# An antibody Fv against an actinomycete carrier domain

The surface this binder covers is a largely helical patch, bordered by loops, on a carrier domain-containing protein from Actinomycetes. The binder is an antibody Fv, whose heavy and light chains each present three complementarity-determining regions (CDRs). All structures and outcomes here are computer predictions of binding, not measurements.

Target sequence: MVSGPTELEHVLTRLEILLNDVWDQRPAGAATSATAPLVSLGVDSLTLALLLDKVGREFHIDWTADTPPGAASSLRSIADLVLRRDGGGATAAEA

Starting Fv: VH: QVQLKQSGPGLVQPSQSLSITCTVSGFSSTNLFDHWVRQSPGKGLEWLGVILGEGFTAYNTPFTSRLSINKDNSKSQVFFKMNSLQSNDTAIYYCARNDEIGSLAAGYWGQGTLVTVSA VL: DILLTQSPVILSVSPGERVSFSCRASQSISEFLHWYQQRTNGSPRLLIKYADELESGIPSRFSGSGSGTDFTLSINSVESEDIADYYCQQTNRFPFTFGAGTKLELK

Predicted complex (target, then binder):
Amino acid sequence: MVSGPTELEHVLTRLEILLNDVWDQRPAGAATSATAPLVSLGVDSLTLALLLDKVGREFHIDWTADTPPGAASSLRSIADLVLRRDGGGATAAEA
Amino acid sequence: QVQLKQSGPGLVQPSQSLSITCTVSGFSSTNLFDHWVRQSPGKGLEWLGVILGEGFTAYNTPFTSRLSINKDNSKSQVFFKMNSLQSNDTAIYYCARNDEIGSLAAGYWGQGTLVTVSA
Amino acid sequence: DILLTQSPVILSVSPGERVSFSCRASQSISEFLHWYQQRTNGSPRLLIKYADELESGIPSRFSGSGSGTDFTLSINSVESEDIADYYCQQTNRFPFTFGAGTKLELK
């Protein structure tokens, strides 16, 4: 059974909170687009790495088993990955 | 098994630069974090910065203008350079590497390089 | 910057006793707290990661607990090889920070 919109909304809300915790120099008025690549929002690779550490801990994702998301990823693509690993459906092609 | 070996001790005069090479042996991955930490009587353990992959770096704020961390994955080497040293930069300098991808806990440490900056 | 306050500064115990080390964060760091051991003339050695996860190769007499702002490292039966300084580190946000350390010594 696939996750409903409420589960996706919950994961996205958690991801934004975690990003805000690590994104020390967030530009004022920065858009909160869930589908834009994080690099295009101004998230550098080290901020992303810290976010992924927190995501892996919260959602029990073992990044050593898969290639971690890169800076071209969005909050939405990371949320989709989380839903596959944390109780949603999964494909082997997603990391 | 991962091992980190650092270049030897240094005596540095004020305003000069410090360079340390950290050579990593054993299993290696380009997605690992290489941290630099120093230890001094006045400040204890102090995180200086990190390099990820082929060159993404973050530096602790007091060091952003004078610290440079670089990496050559083909040689398994990480390079630390700090300019404009003063006497309060006297410390043991360590390179360290995270224990797994996606973790920032430093599971592997170099032996340390004692750096003395003359007063 | 997040301040980590370790207490006490020195712990003096007899072999076989249980000992606990305290680390308090100036703000919540969730579980992003790690413990290191440093013996005289040695490099830091990771003991516990993420507050309570024992690192591979570390004796089971070591354990960690806590979350948020209050964290504890424990040794349930101190051995002579445990004489060292012990440091906590947070990786919740940049810059990463360490506590000032607690020295363990034997009576």

Residues are numbered sequentially along each chain, not by an antibody convention. Each trial is made on, and compared with, the best design so far, called the parent.

## The CDR3 loops

Trial 1 changes light-chain Asn92 to Val in CDR3. The starting Fv has no reliable placement on the target, so the asparagine has no assignable partners. The calculation disfavors the substitution. The variant is no more securely placed, leaving no contacts to explain the result, and the starting Fv remains the parent.

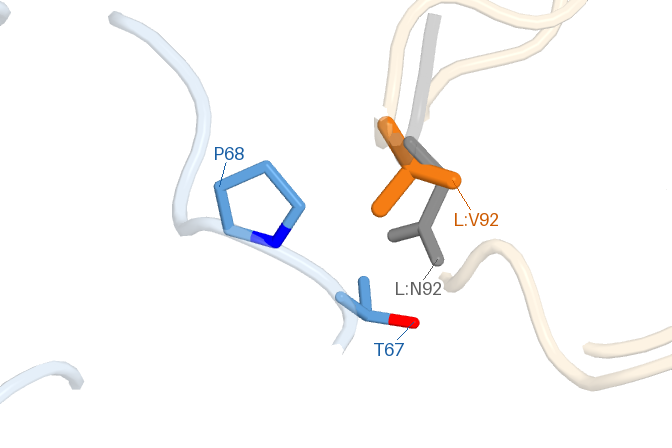
Light-chain Asn92 to Val near target Thr67 and Pro68, with the old binder laid onto the new pose; in the close-ups the old side chain is gray, the new one orange and target residues blue. Here and below, any dashes link polar atoms that lie close in one sampled model; the discussion ignores those that don't recur across predictions.

Trial 2 combines heavy-chain Ala58 to Gly in CDR2 with Ile101 to Val and Gly102 to Phe in CDR3, again with no dependable contacts beforehand. This set is strongly favored and becomes the parent. The Fv now takes a definite position: heavy-chain Val101 rests against target Trp63 and Thr64, Phe102 meets target Leu52 and Trp63, and Gly58 grazes target Leu46. An aromatic ring in place of glycine plausibly supplies a hydrophobic anchor, but the credit belongs to the three substitutions together.

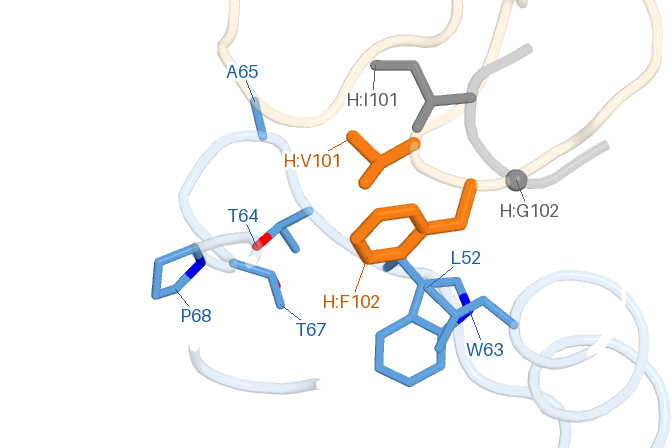
Heavy-chain Gly102 to Phe and Ile101 to Val, with target Leu52, Trp63, Thr64 and Pro68.

## The helical face and its margins

Trial 3 makes heavy-chain Asn31 to Asp, heavy-chain Thr57 to Ser and light-chain Phe32 to Ala. In the parent, Asn31 lies against target Thr67, Thr57 forms a backbone hydrogen bond with target Ser45, and Phe32 covers target Asp53, Lys54 and Arg57. The calculation strongly disfavors the combination. The Fv can no longer be placed with confidence. Removing the broad phenylalanine ring is a likely cause, although the two heavy-chain substitutions may contribute.

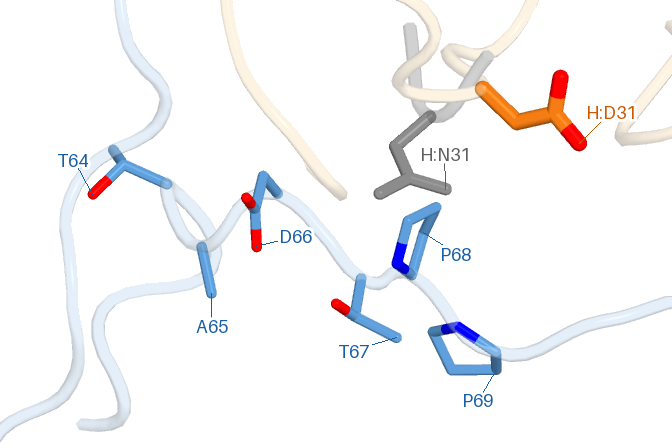
Heavy-chain Asn31 to Asp, beside the target stretch from Thr64 to Pro69.

Trial 4 changes heavy-chain Leu104 to Arg, at a CDR3 position that sits against target Ala49, Leu50 and Asp53. The substitution is disfavored. Arginine forms a salt bridge with Asp53 and a hydrogen bond to the Leu50 backbone, but it leaves Ala49, and the pose shifts. Heavy-chain Val50 and Leu52 reach target Leu46 as Trp47 loses it, and Phe102 picks up Ala49. The site probably prefers a nonpolar occupant, since a charged group must shed water to enter and a salt bridge need not repay that cost.

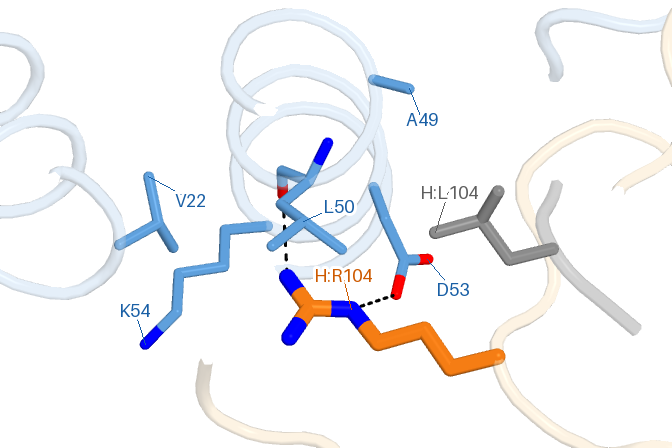
Heavy-chain Leu104 to Arg, with target Ala49, Leu50, Asp53 and Lys54.

Trial 5 brings together heavy-chain Gly58 to Trp, heavy-chain Val101 to Asp and light-chain Glu53 to Tyr. Gly58 only skims target Leu46, Val101 contacts target Trp63 and Thr64, and Glu53 is salt-bridged to target Arg57. Here the calculation favors the parent over the variant. In a shifted pose, Trp58 merely brushes target Asp24 and Leu46, Asp101 keeps a faint contact with Thr64, and Tyr53 finds no lasting partner. Heavy-chain Trp47 and Leu104 also lose target Leu46 and Ala49, respectively. Giving up both a hydrophobic contact and a charge pair could explain the decline, though their shares cannot be separated.

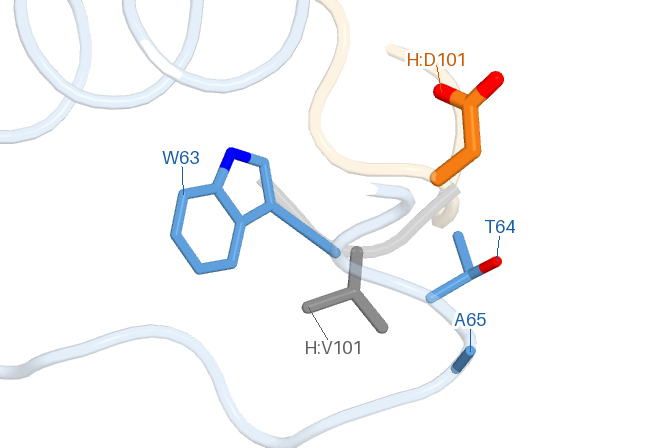
Heavy-chain Val101 to Asp, with target Trp63, Thr64 and Ala65.

Trial 6 reverses a charge with light-chain Arg93 to Asp. The arginine forms a salt bridge with target Asp24 and a hydrogen bond to the backbone of target Asp21. The calculation is essentially indifferent, and the parent is kept. Aspartate makes no persistent contact, and the same heavy-chain contacts of Trp47 and Leu104 lapse. The arginine's polar bonds may be worth little because water competes well for such groups at the edge of an interface.

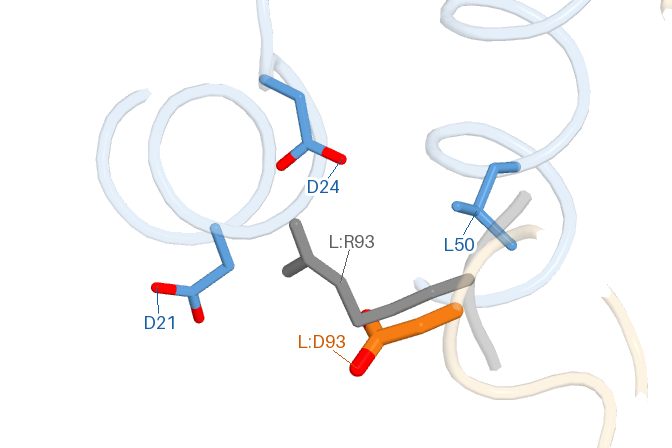
Light-chain Arg93 to Asp, with target Asp21, Asp24 and Leu50.

Trial 7 changes heavy-chain Asn31 to Ile, where the CDR1 asparagine adjoins target Thr67. The result is level with the parent, which stays. Isoleucine touches the same threonine, suggesting that this contact does not depend on the amide group and gains little from a more hydrophobic side chain.

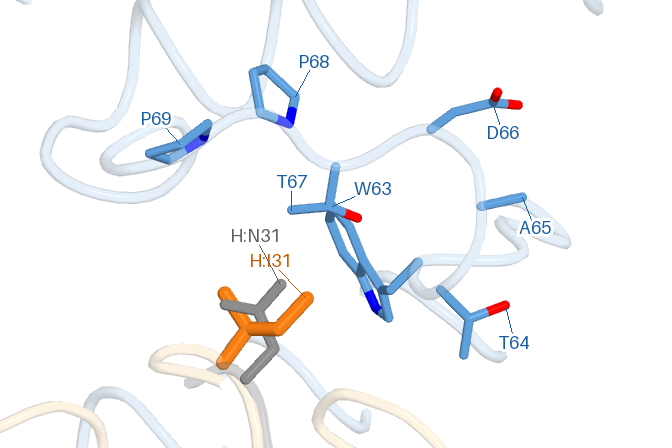
Heavy-chain Asn31 to Ile, along the target stretch from Trp63 to Pro69.

## Aromatic side chains of both chains

Trial 8 makes three light-chain substitutions: Phe32 to Asn, Arg93 to Ser and Phe94 to Thr. Phe32 lies over target Asp53, Lys54 and Arg57, Arg93 bonds with target Asp21 and Asp24, and Phe94 rests on target Leu46 and Leu50. The set is heavily disfavored. No reliable binding geometry remains. Since Arg93 is replaced without penalty in trial 6, suspicion falls on the two phenylalanines, whose small polar replacements offer much less surface to bury.

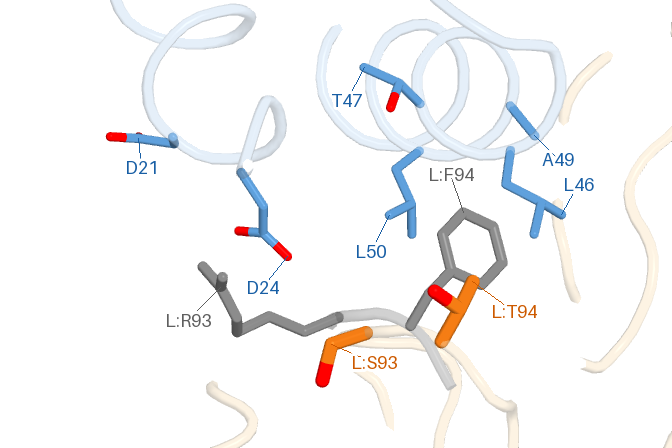
Light-chain Phe94 to Thr and Arg93 to Ser, with target Asp21, Asp24, Leu46 and Leu50.

Trial 9 joins heavy-chain Ser29 to Arg and Gly58 to Ala with light-chain Phe32 to Val. Ser29 has no regular target partner, Gly58 lies at the fringe of target Leu46, and Phe32 spans target Asp53, Lys54 and Arg57. The calculation disfavors this variant by a wide margin. Its placement becomes uncertain. Valine is hydrophobic but may be too short to do the ring's job; the added arginine or the restored alanine could also be responsible.

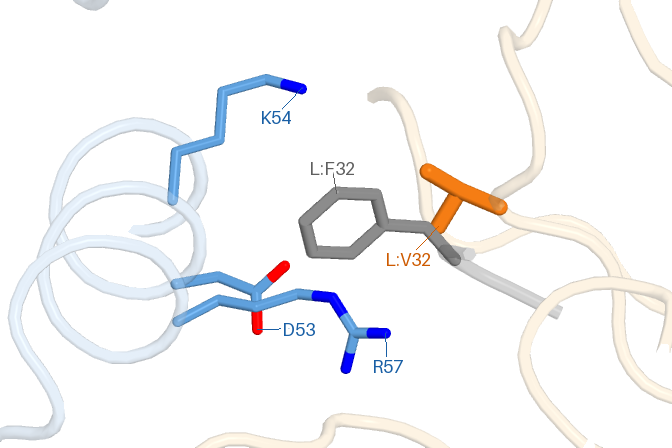
Light-chain Phe32 to Val, with target Asp53, Lys54 and Arg57.

Trial 10 combines heavy-chain Phe33 to Trp, heavy-chain Phe102 to Leu and light-chain Asn92 to Asp. Phe33 touches target Ala49, Phe102 sits against target Leu52 and Trp63, and Asn92 makes backbone and side-chain hydrogen bonds with target Lys54. The combination is disfavored, although the new residues all find partners. Trp33 reaches Leu46 and Ala49, Leu102 meets Ala49, Leu52 and Trp63, and Asp92 keeps the backbone bond while forming a salt bridge with Lys54. Elsewhere, heavy-chain Trp47 and Leu104 lose target Leu46 and Ala49, and light-chain Arg93 loses its bridge to target Asp24. Similar losses cost nothing evident in trial 6, so the contacts give no clear explanation. Leucine may simply fit beside target Trp63 less well than a flat ring.

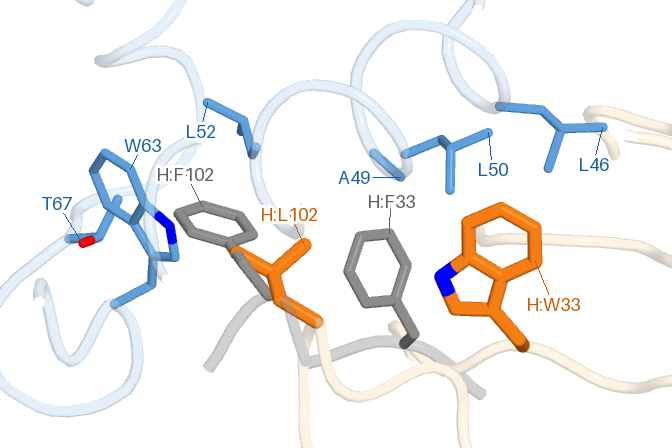
Heavy-chain Phe102 to Leu and Phe33 to Trp, with target Leu46, Ala49, Leu52 and Trp63.

Trial 11 changes only light-chain Tyr50 to Val. This CDR2 tyrosine hydrogen-bonds to target Asp53 and lies against both Asp53 and Arg57. The substitution is strongly disfavored by the calculation. With this single change, the Fv loses its defined position. Tyrosine probably suits the site because it offers a hydroxyl to the carboxylate and a flat face to the arginine, neither of which valine can provide.

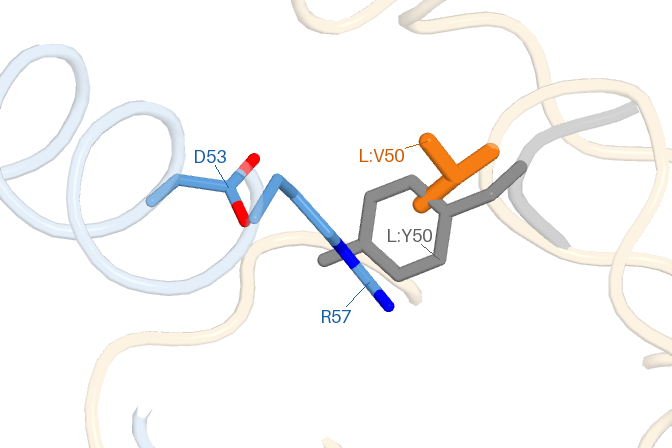
Light-chain Tyr50 to Val, with target Asp53 and Arg57.

Trial 12 makes heavy-chain Phe56 to Leu, heavy-chain Gly58 to Gln and light-chain Phe32 to Leu. The heavy-chain pair have only glancing contacts, with target Ser45 and Leu46 respectively, while Phe32 covers target Asp53, Lys54 and Arg57. The calculation strongly favors the parent. Once more the variant has no trustworthy pose. Ala, Asn, Val and Leu at light-chain position 32 all accompany this result, which suggests a need for the ring, although each comes with other substitutions.

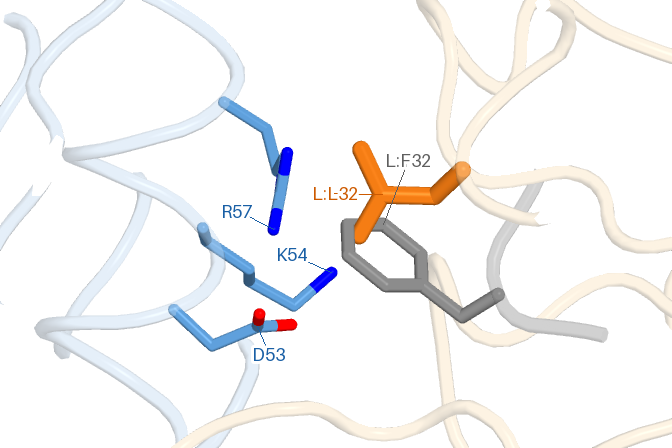
Light-chain Phe32 to Leu, with target Asp53, Lys54 and Arg57.

Trial 13 changes heavy-chain Phe33 to Val, at the CDR1 position touching target Ala49. The variant is neither favored nor disfavored, and it is not carried forward. Valine falls out of steady reach of the target, so this ring's contact with a small alanine apparently contributes little.

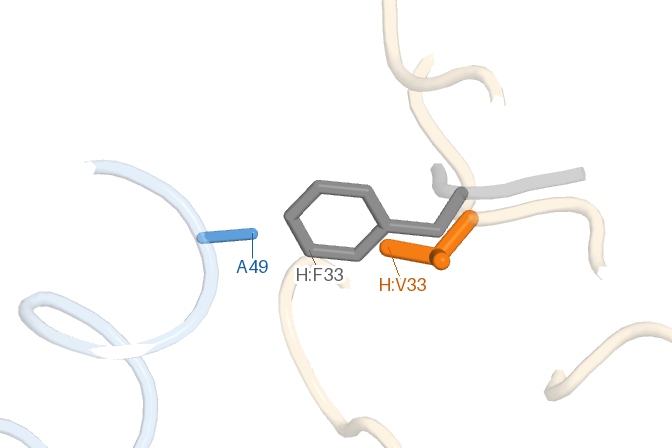
Heavy-chain Phe33 to Val, with target Ala49.

## The target segment from Ser45 to Arg57

Trial 14 changes heavy-chain Phe56 to Lys in CDR2, where the ring hardly reaches target Ser45. The calculation favors the substitution, and the variant becomes the parent. Lysine settles against Ser45, as does heavy-chain Leu52. Light-chain Glu31 gains close contact with target Arg57, while heavy-chain Trp47 leaves target Leu46. A flexible, charged side chain probably suits this polar spot, next to target Asp44, better than a poorly buried ring, although no salt bridge from the lysine appears in this model.

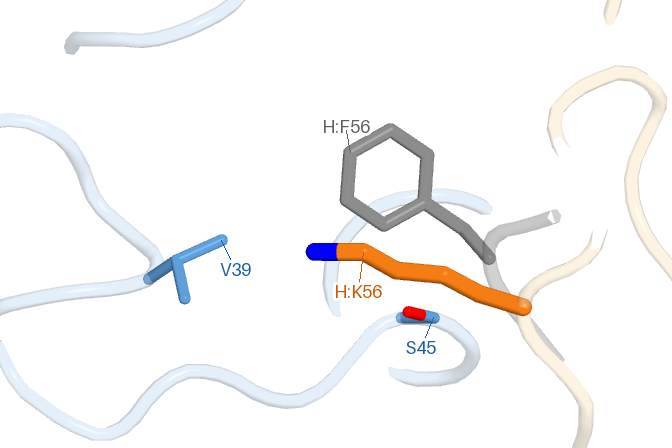
Heavy-chain Phe56 to Lys, with target Val39 and Ser45.

Trial 15 changes heavy-chain Leu104 to Phe. In the current parent, the leucine contacts target Leu50 and Asp53. This substitution is favored and is carried forward. Phenylalanine keeps both partners and extends to target Ala49, while heavy-chain Lys56 now lies against target Asp44 and Leu46 and forms a salt bridge with Asp44. Taken with the arginine of trial 4, the result suggests that position 104 rewards a large nonpolar side chain, which may also seat the neighboring loop more closely.

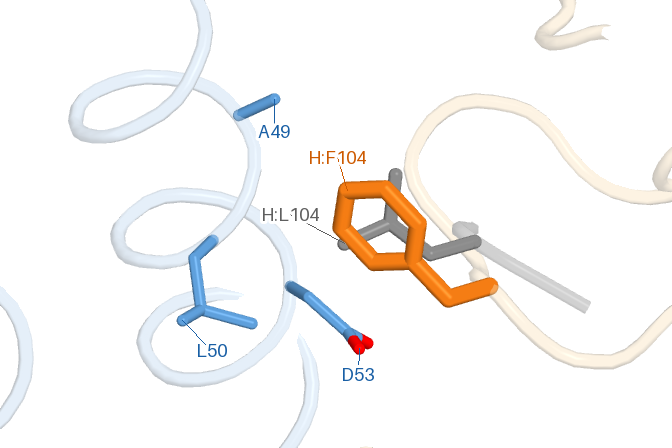
Heavy-chain Leu104 to Phe, with target Ala49, Leu50 and Asp53.

Trial 16 shortens light-chain Glu31 to Asp. The CDR1 glutamate both lies along target Arg57 and forms a salt bridge with it. The calculation finds little difference, so the parent is retained. Aspartate preserves the bridge without the close packing, suggesting that side-chain length matters little here.

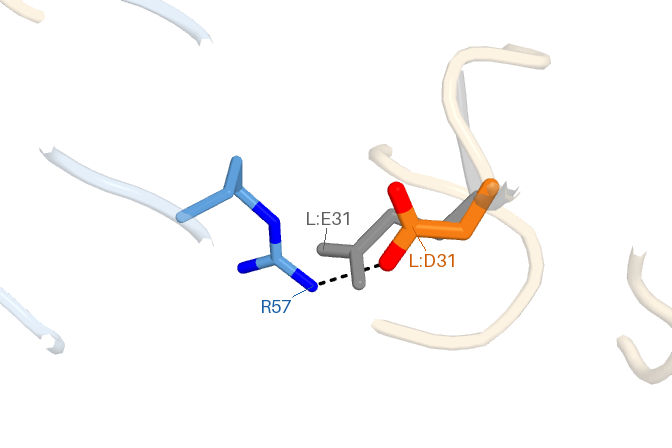
Light-chain Glu31 to Asp, with target Arg57.

## What the target asks of a binder

The best design overall is the trial 15 variant, which carries heavy-chain Phe56 to Lys, Ala58 to Gly, Ile101 to Val, Gly102 to Phe and Leu104 to Phe on an unchanged light chain. It is strongly favored over the starting Fv, and its interface is predicted with confidence.

Final Fv: VH: QVQLKQSGPGLVQPSQSLSITCTVSGFSSTNLFDHWVRQSPGKGLEWLGVILGEGKTGYNTPFTSRLSINKDNSKSQVFFKMNSLQSNDTAIYYCARNDEVFSFAAGYWGQGTLVTVSA VL: DILLTQSPVILSVSPGERVSFSCRASQSISEFLHWYQQRTNGSPRLLIKYADELESGIPSRFSGSGSGTDFTLSINSVESEDIADYYCQQTNRFPFTFGAGTKLELK

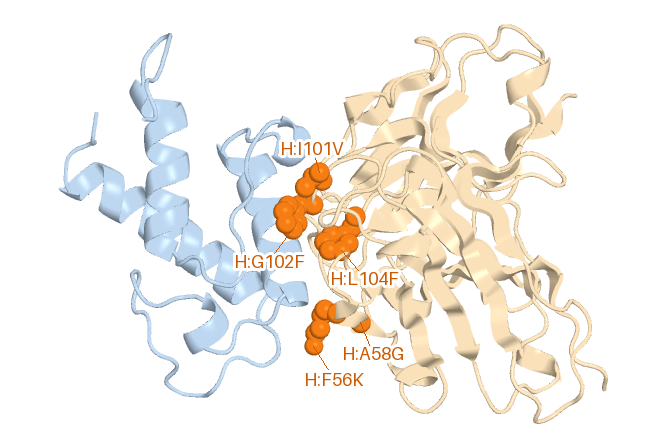
The final complex, with the target pale blue, the binder pale orange and side chains that differ from the start as orange spheres.

The predictions favor hydrophobic cover for the target's nonpolar surface. Heavy-chain Phe102 meets target Ala49, Leu52, Trp63 and Pro68, with Val101 alongside at Trp63 and Thr64. Heavy-chain Phe104 covers target Ala49, Leu50 and Asp53, and light-chain Phe94 covers Leu46 and Leu50. Of these, only position 104 is tested alone, and there phenylalanine is preferred to leucine, and leucine to arginine.

Over target Asp53, Lys54 and Arg57, the predictions favor aromatic rings despite the charges: tyrosine at light-chain position 50 and, on less direct evidence, phenylalanine at 32. Charged and polar partners surround them, with light-chain Glu31 and Glu53 at target Arg57 and Asn92 at Lys54. Near target Asp44 and Ser45, lysine is preferred to phenylalanine at heavy-chain position 56. Heavy-chain positions 31 and 33 and light-chain positions 31 and 93 tolerate the single substitutions tried.

The calculation argues against shrinking the light-chain aromatics, putting charge into the hydrophobic contacts of heavy-chain CDR3, or accepting a new salt bridge at the expense of good nonpolar packing.